The starting design is a 78-residue minibinder whose two helices lie along the helices of its target, an ESAT-6-like protein from Lachnospiraceae. Every structure and binding effect here comes from computation, with nothing measured.

Target sequence: MGQYVGVDVQVLKNDLDELKESIAALKKTFGQTSSSVESLKSKWKGEAAIQFMNYFAQETQMYEQMIVELELLQEKFAQSQKDYATAKNELRRLVDDFRV

Starting binder: DEDEELEEAEKIIEKFDEFFKEVEEVIKFLPRRVKSDGNEEDRKELYVRAKKLKKKFYKRKKKEKLLKELKEELEEEE

A model of the two together, with the target as the first chain:
Amino acid sequence: MGQYVGVDVQVLKNDLDELKESIAALKKTFGQTSSSVESLKSKWKGEAAIQFMNYFAQETQMYEQMIVELELLQEKFAQSQKDYATAKNELRRLVDDFRV
Amino acid sequence: DEDEELEEAEKIIEKFDEFFKEVEEVIKFLPRRVKSDGNEEDRKELYVRAKKLKKKFYKRKKKEKLLKELKEELEEEE
């Protein structure tokens, strides 16, 4: 069934699903690390602790920006996959109509 | 003990390195074989964004520099 027409579309969909899962996993593990930082923040005081918390805030901001870009990329690829699938279906319909 | 807190901070910094390495791996596996004759501009935009992400990754402060600065700050605190 999917060997002839759907193979490229299905492979692309699987890749997009895998990308989406990878993004979700990145968000989850970052949340776990954020909890560790909150625990450390309650125990660690002084200028070194402040400097570390500043780096954590900078790294969090960069990480969140990267996640936003990855989500945008995933959305763009998902839209391209939909457009490709739609174009193939339109071509098939045009061929069938032309046979009339 | 500040030495213990520094060790915890080191582990967290190492996890940040792992996070950004995972981001780089995700970028490497982005679908680049999606070609539509009508989507050339979308593909070019995706490459530009992916390169931009890589550039941000390489501009990150290295773990060694961060740890050195933290240790220097601890020495100043006494």
């Amino acid at each position: 069934m999917g060997q002839y027409v759907g193979v490229d579309v299905q492979v692309l969909k699987n890749d997009l699903d895998e990308l989406k899962e990878s993004i979700a996993a990145l968000k989850k593990t970052f949340g776990q690390t954020s909890s560790s930082v909150e625990s450390l923040k309650s125990k660690w005081k002084g200028e070194a602790a402040i400097q570390f918390m500043n780096y954590f805030a900078q790294e969090t901001q960069m990480y969140e920006q990267m996640i936003v870009e990855l989500e945008l990329l995933q959305e763009k690829f998902a839209q391209s996959q939909k457009d490709y699938a739609t174009a193939k279906n339109e071509l098939r319909r045009l061929v069938d109509d032309f046979r009339v | 003990d500040e030495d213990e807190e520094l060790e915890e901070a080191e582990k967290i910094i190492e996890k940040f390195d792992e996070f950004f390495k995972e981001v780089e791996e995700v970028i490497k596996f982005l679908p680049r074989r999606v070609k539509s004759d009508g989507n050339e501009e979308d593909r070019k935009e995706l490459y530009v964004r992916a390169k931009k992400l890589k550039k941000k990754f390489y501009k990150r402060k290295k773990k060694e520099k961060l740890l050195k600065e933290l240790k220097e700050e601890l020495e100043e605190e006494e």

The binder's Ile12, Phe16, Phe19 and Leu30 rest on a largely hydrophobic strip of the target, with salt bridges alongside. Below, edits are always to the binder, and three-letter names denote target residues unless marked otherwise. The reference is the best design so far.

Round 1 changes glutamate 2 to histidine, isoleucine 12 to lysine and aspartate 42 to glycine. Of these, only the isoleucine packs firmly, against Ser36, Val37 and Phe52. With these edits, the complex is predicted to form far less readily. No reliable pose emerges, perhaps because lysine brings charge into a greasy patch and glycine weakens a helix.

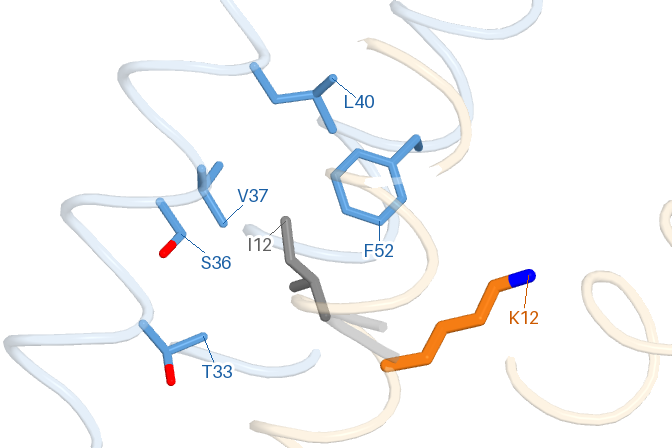
Isoleucine 12 to lysine, overlaid on the earlier pose near Ser36, Val37 and Phe52, with the old side chain gray, the new orange and target residues blue. These views use one predicted model apiece and draw its polar contacts as dashes; the discussion ignores those that don't recur across predictions.

Round 2 changes glutamate 8 to valine, leucine 66 to phenylalanine and leucine 74 to methionine. The glutamate pairs with Lys43, and the leucines touch Tyr55 and Ala48, respectively. In this variant, modelled binding is about as strong as in the reference. Phenylalanine adds Gln51 and Phe52, and methionine adds Trp44, but the lost salt bridge may offset these gains.

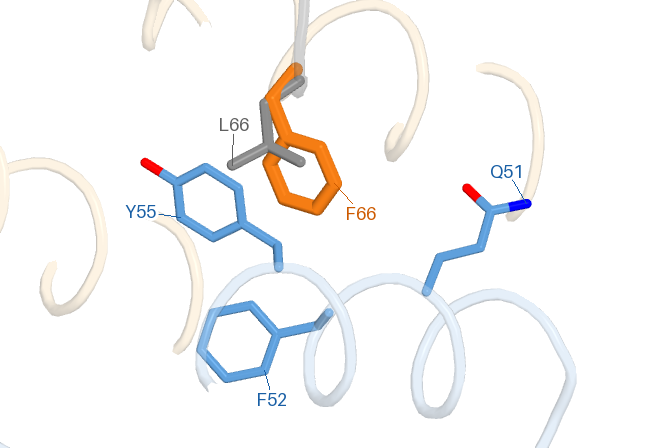
Leucine 66 to phenylalanine, beside Gln51, Phe52 and Tyr55.

Round 3 changes phenylalanine 29 to tryptophan, arginine 33 to lysine and aspartate 42 to leucine. The arginine grazes Val11, and the others lack steady partners. What these edits do to predicted binding is improve it, and this becomes the reference. Tryptophan covers Glu18 and Leu19, lysine pairs with Asp15, and leucine meets Lys76 and Ser80. Any of these newly engaged positions could contribute.

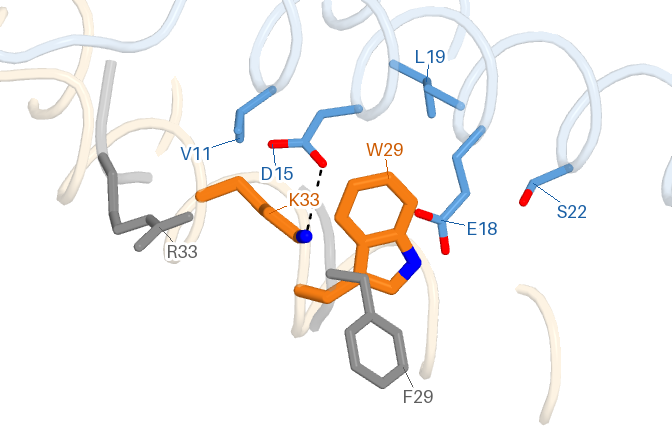
Phenylalanine 29 to tryptophan and arginine 33 to lysine, near Asp15, Glu18 and Leu19.

Round 4 changes glutamate 5 to isoleucine, leucine 46 to methionine and glutamate 75 to leucine. Position 5 touches Leu40 and Trp44, 46 touches Leu73, and 75 is free. The variant is computed to bind less tightly than the reference. Isoleucine keeps the same partners and methionine adds Phe77, but packing loosens elsewhere at Trp44 and Phe52, a possible cause.

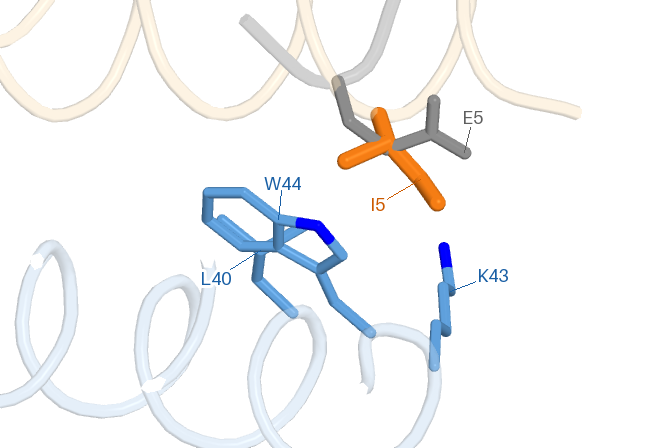
Glutamate 5 to isoleucine, beside Leu40, Lys43 and Trp44.

Round 5 again changes glutamate 5 to isoleucine and leucine 46 to methionine, now with the unengaged glutamate 64 to phenylalanine. Predicted affinity falls sharply. There is no dependable pose, so contacts cannot explain the drop.

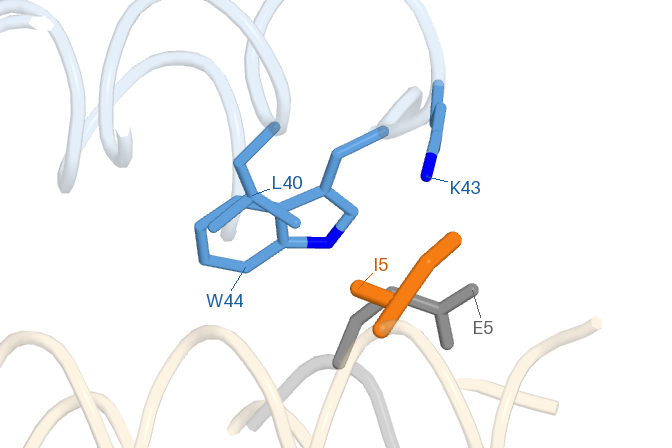
Glutamate 5 to isoleucine, with Leu40, Lys43 and Trp44 drawn.

Round 6 combines serine 36 to lysine, leucine 46 to methionine and glutamate 64 to phenylalanine. Only the leucine has a steady partner, Leu73. The complex is expected to form less readily. Methionine again reaches Phe77, while lysine and phenylalanine merely brush the target. A largely exposed aromatic ring may be a liability.

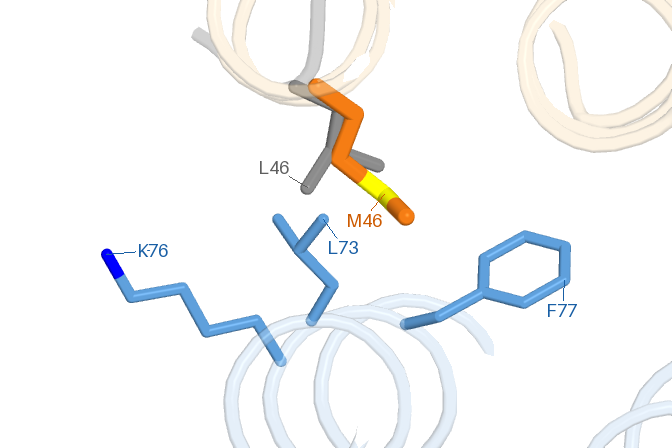
Leucine 46 to methionine, near Leu73, Lys76 and Phe77.

Round 7 changes glutamate 5 to leucine, glutamate 22 to phenylalanine and glycine 38 to histidine. The first lies on Leu40 and Trp44, while the others skim Leu26 and Gln3, respectively. Modelled binding is weaker than in the reference. Leucine adds Lys43, phenylalanine meets Ser22 and Leu26, and histidine reaches Tyr84. However, the binder's Phe16 and Val23 lose Phe30 and Leu26, suggesting that edge gains disturb central packing.

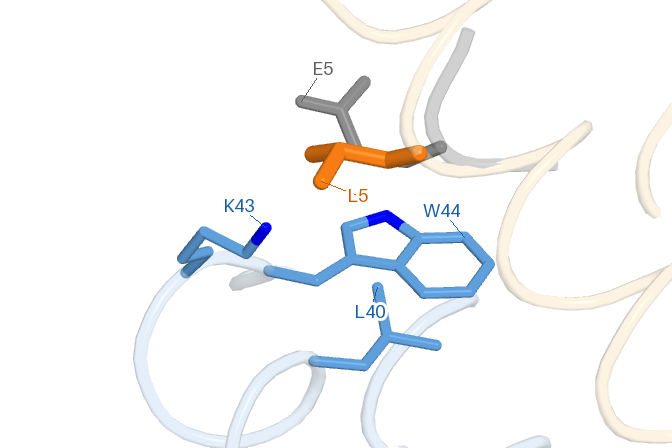
Glutamate 5 to leucine, beside Leu40, Lys43 and Trp44.

Round 8 changes aspartate 37 to valine, glutamate 45 to lysine and leucine 53 to histidine. The aspartate touches Leu12, the glutamate pairs with Lys76, and the leucine contacts Met66 and Glu69. The edits greatly reduce predicted binding. No convincing pose remains. Plausibly, the new lysine repels Lys76 and polar histidine suits Met66 poorly.

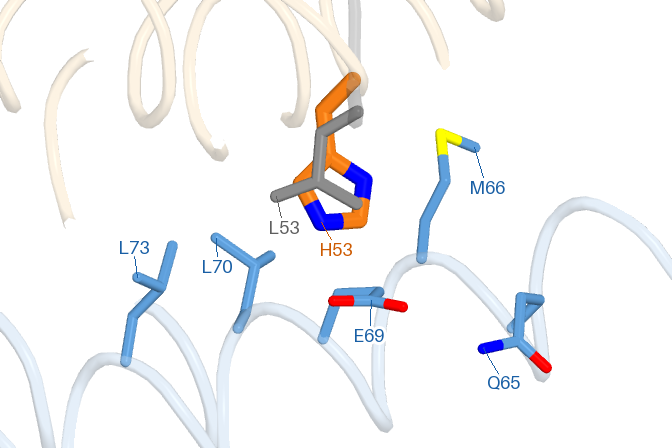
Leucine 53 to histidine, near Met66, Glu69 and Leu70.

Round 9 changes glutamate 18 to leucine, aspartate 37 to methionine and leucine 46 to methionine. Position 18 is free, 37 touches Leu12, and 46 touches Leu73. This variant is computed to bind more tightly and becomes the reference. Methionine 37 spreads onto Phe77, Ser80 and Tyr84, methionine 46 adds Phe77, and leucine 18 stays free. Since methionine 46 also appears in losing variants, the extra burial at 37 is the likelier explanation.

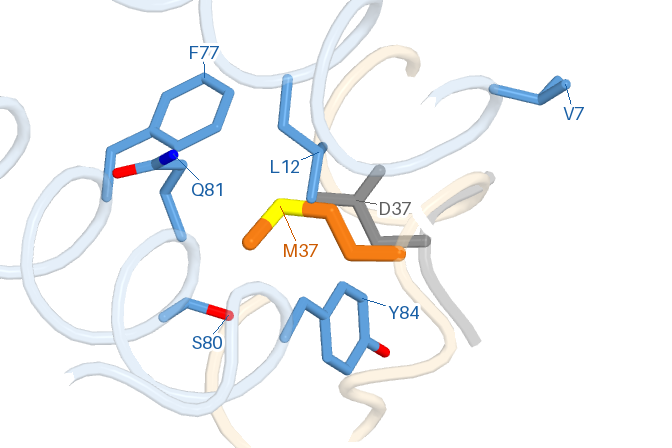
Aspartate 37 to methionine, among Leu12, Phe77, Ser80 and Tyr84.

Round 10 changes only arginine 49 to tyrosine. The arginine pairs with Glu69 and lies across Leu72 and Leu73. Predicted affinity decreases. Tyrosine touches Glu69 and Leu73 but cannot form the salt bridge, which probably accounts for the loss.

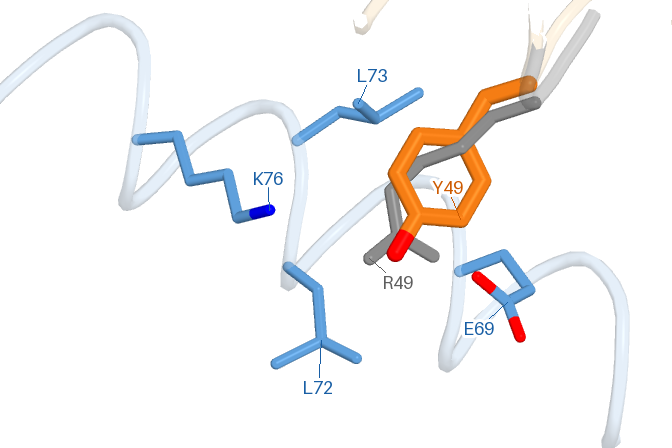
Arginine 49 to tyrosine, near Glu69, Leu72 and Leu73.

Round 11 changes alanine 50 to leucine, arginine 60 to glutamate and lysine 71 to isoleucine. Only the arginine is engaged, pairing with Glu59 and touching Met62. The complex is predicted to form more readily, making this the reference. Leucine reaches Leu73, isoleucine reaches Phe52, and glutamate lies against Met62 and Met66. The added packing may outweigh placing a negative charge beside Glu59.

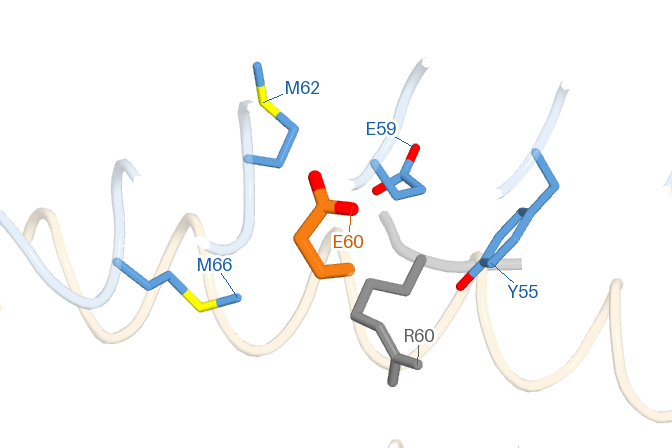
Arginine 60 to glutamate, near Glu59, Met62 and Met66.

Round 12 changes phenylalanine 19 to leucine, valine 23 to leucine and arginine 49 to tyrosine. The phenylalanine nestles among Leu26, Phe30, Tyr63 and Ile67, the valine touches Leu26, and the arginine pairs with Glu69. Modelled binding is far weaker. Leucine 19 trades Leu26 and Ile67 for Thr29 and Thr33, and leucine 23 adds Tyr63 and Met66. Rearranged central packing probably compounds the missing salt bridge.

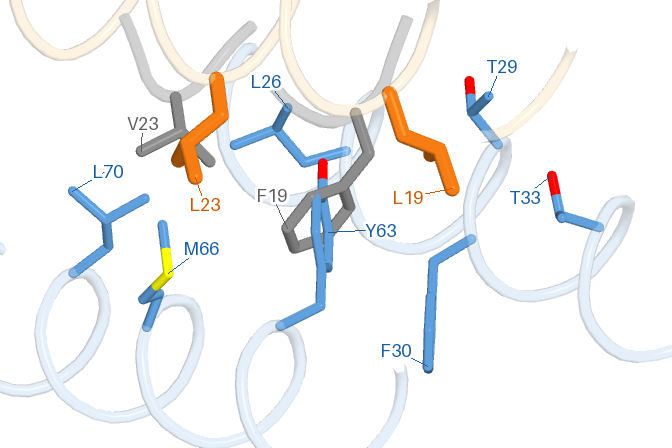
Phenylalanine 19 to leucine and valine 23 to leucine, near Leu26, Phe30 and Tyr63.

Round 13 changes arginine 49, the partner of Glu69, to phenylalanine. This greatly reduces predicted binding. The ring touches Glu69, Leu70 and Leu73, but as with tyrosine, packing seems unable to replace the charge pair.

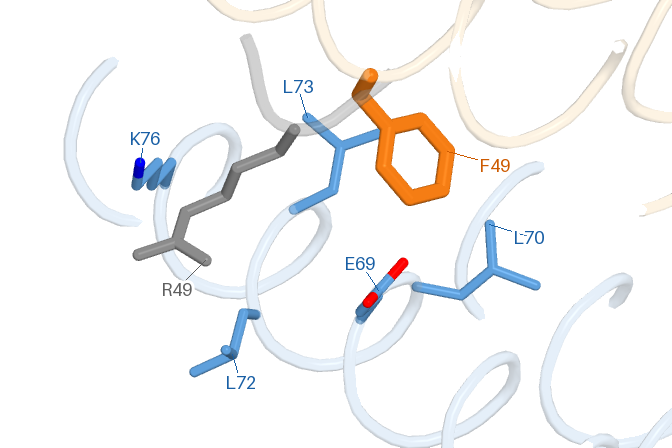
Arginine 49 to phenylalanine, near Glu69, Leu70 and Leu73.

Round 14 changes phenylalanine 19, seated among Leu26, Phe30, Tyr63 and Ile67, to tyrosine. The variant is computed to bind less tightly. Tyrosine gains Met66 and a hydrogen bond to the Tyr63 backbone but loses Phe30. Together with the leucine variant, this suggests a pocket fitted to phenylalanine.

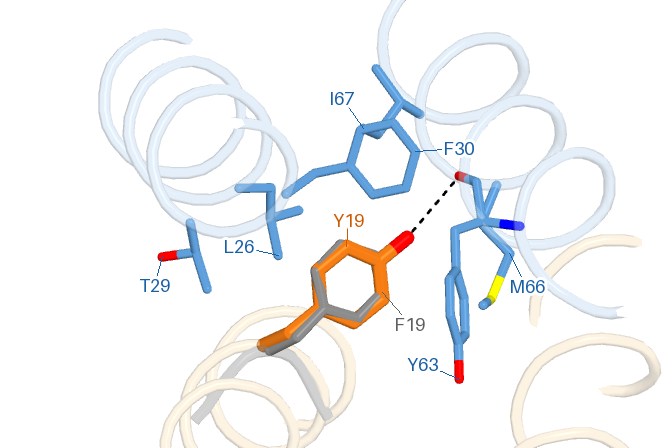
Phenylalanine 19 to tyrosine, among Leu26, Phe30, Tyr63 and Ile67.

Round 15 changes leucine 50 to proline, lysine 56 to arginine and leucine 67 to methionine. Position 50 touches Leu73, 56 contacts Gln65 and Met66, and 67 meets Phe52 and Tyr55. Predicted affinity drops steeply. These partners persist except Met66, so the likelier cause is proline breaking the backbone hydrogen bonding of its helix.

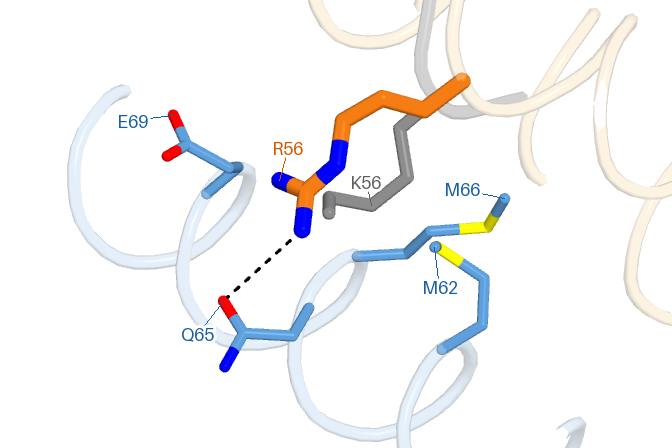
Lysine 56 to arginine, near Gln65 and Met66.

Round 16 changes glutamate 22, which rests on Leu26, to glutamine. The complex is expected to form more readily, and the edit joins the reference. Glutamine keeps Leu26 and hydrogen-bonds to Thr29. A neutral amide is probably easier than a charge to bury beside leucine.

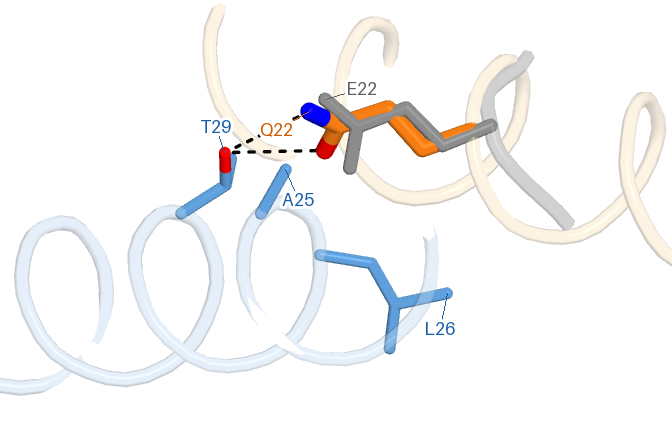
Glutamate 22 to glutamine, near Ala25, Leu26 and Thr29.

Round 17 changes glutamate 75, which has no steady partner, to leucine. Modelled binding is about as strong as in the reference, and the edit is not kept. Leucine finds no partner either, suggesting that this edit contributes little to the loss in round 4.

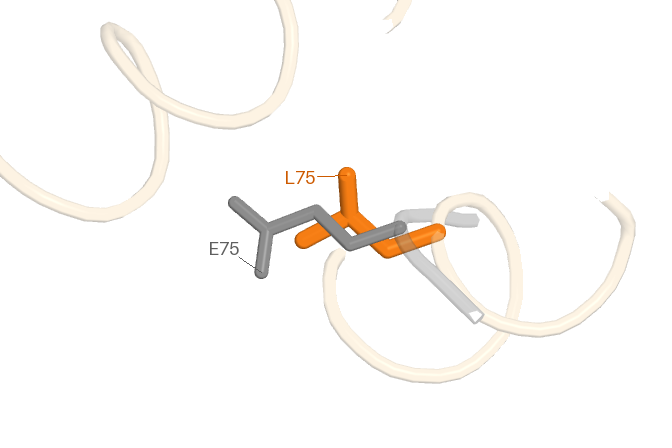
Glutamate 75 to leucine, with no target residue close enough to draw.

Round 18 changes glutamate 5 to isoleucine, tryptophan 29 to phenylalanine and glutamate 45 to tyrosine. Position 5 touches Leu40 and Trp44, 29 spans Asp15, Glu18 and Leu19, and 45 pairs with Lys76. These edits sharply reduce predicted binding. Isoleucine adds Lys43, but the smaller ring retains only Glu18, and tyrosine forfeits the salt bridge. Both losses probably matter.

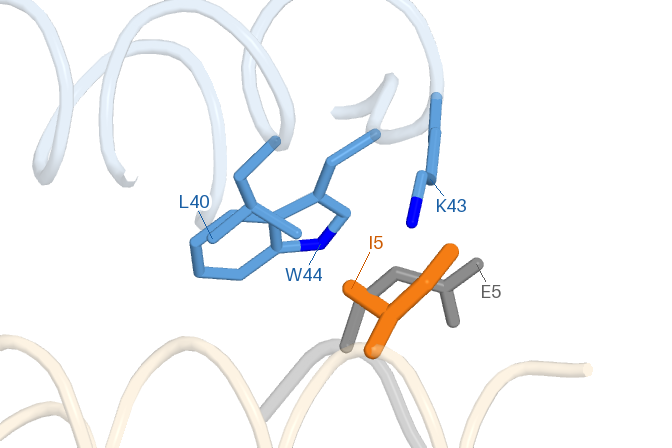
Glutamate 5 to isoleucine, next to Leu40, Lys43 and Trp44.

The best design carries the edits of rounds 3, 9, 11 and 16. It has a confidently modelled interface and is predicted to bind far better than the start.

Final binder: DEDEELEEAEKIIEKFDLFFKQVEEVIKWLPRKVKSMGNEELRKEMYVRLKKLKKKFYKEKKKEKLLKELIEELEEEE

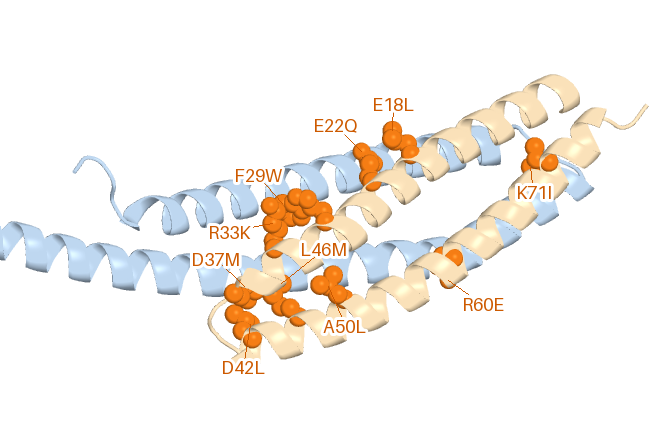
The final complex, with the target pale blue, the binder pale orange and side chains that differ from the start as orange spheres.

For this target, the predictions favor a continuous hydrophobic seam. The binder's Ile12, Phe16, Phe19, Leu30 and Leu53 cover the strip that includes the target's Phe52, Phe30, Tyr63, Leu73 and Met66. The binder's Trp29, Met37, Leu42, Leu50 and Ile71 extend that coverage, although each arrives alongside other edits.

At the margins, the predictions favor matched polar partners: binder Arg49 with target Glu69, binder Glu45 with target Lys76, binder Lys33 with target Asp15, and neutral binder Gln22 with target Thr29. Single edits most directly support the binder's Phe19, Gln22 and Arg49.

The predictions disfavor aromatic rings in place of the salt bridges at binder positions 45 and 49 and, less certainly, charged or polar side chains within the seam and proline within a helix. Every variant with a hydrophobic residue at binder position 5 also fares worse, though that edit is never tested alone.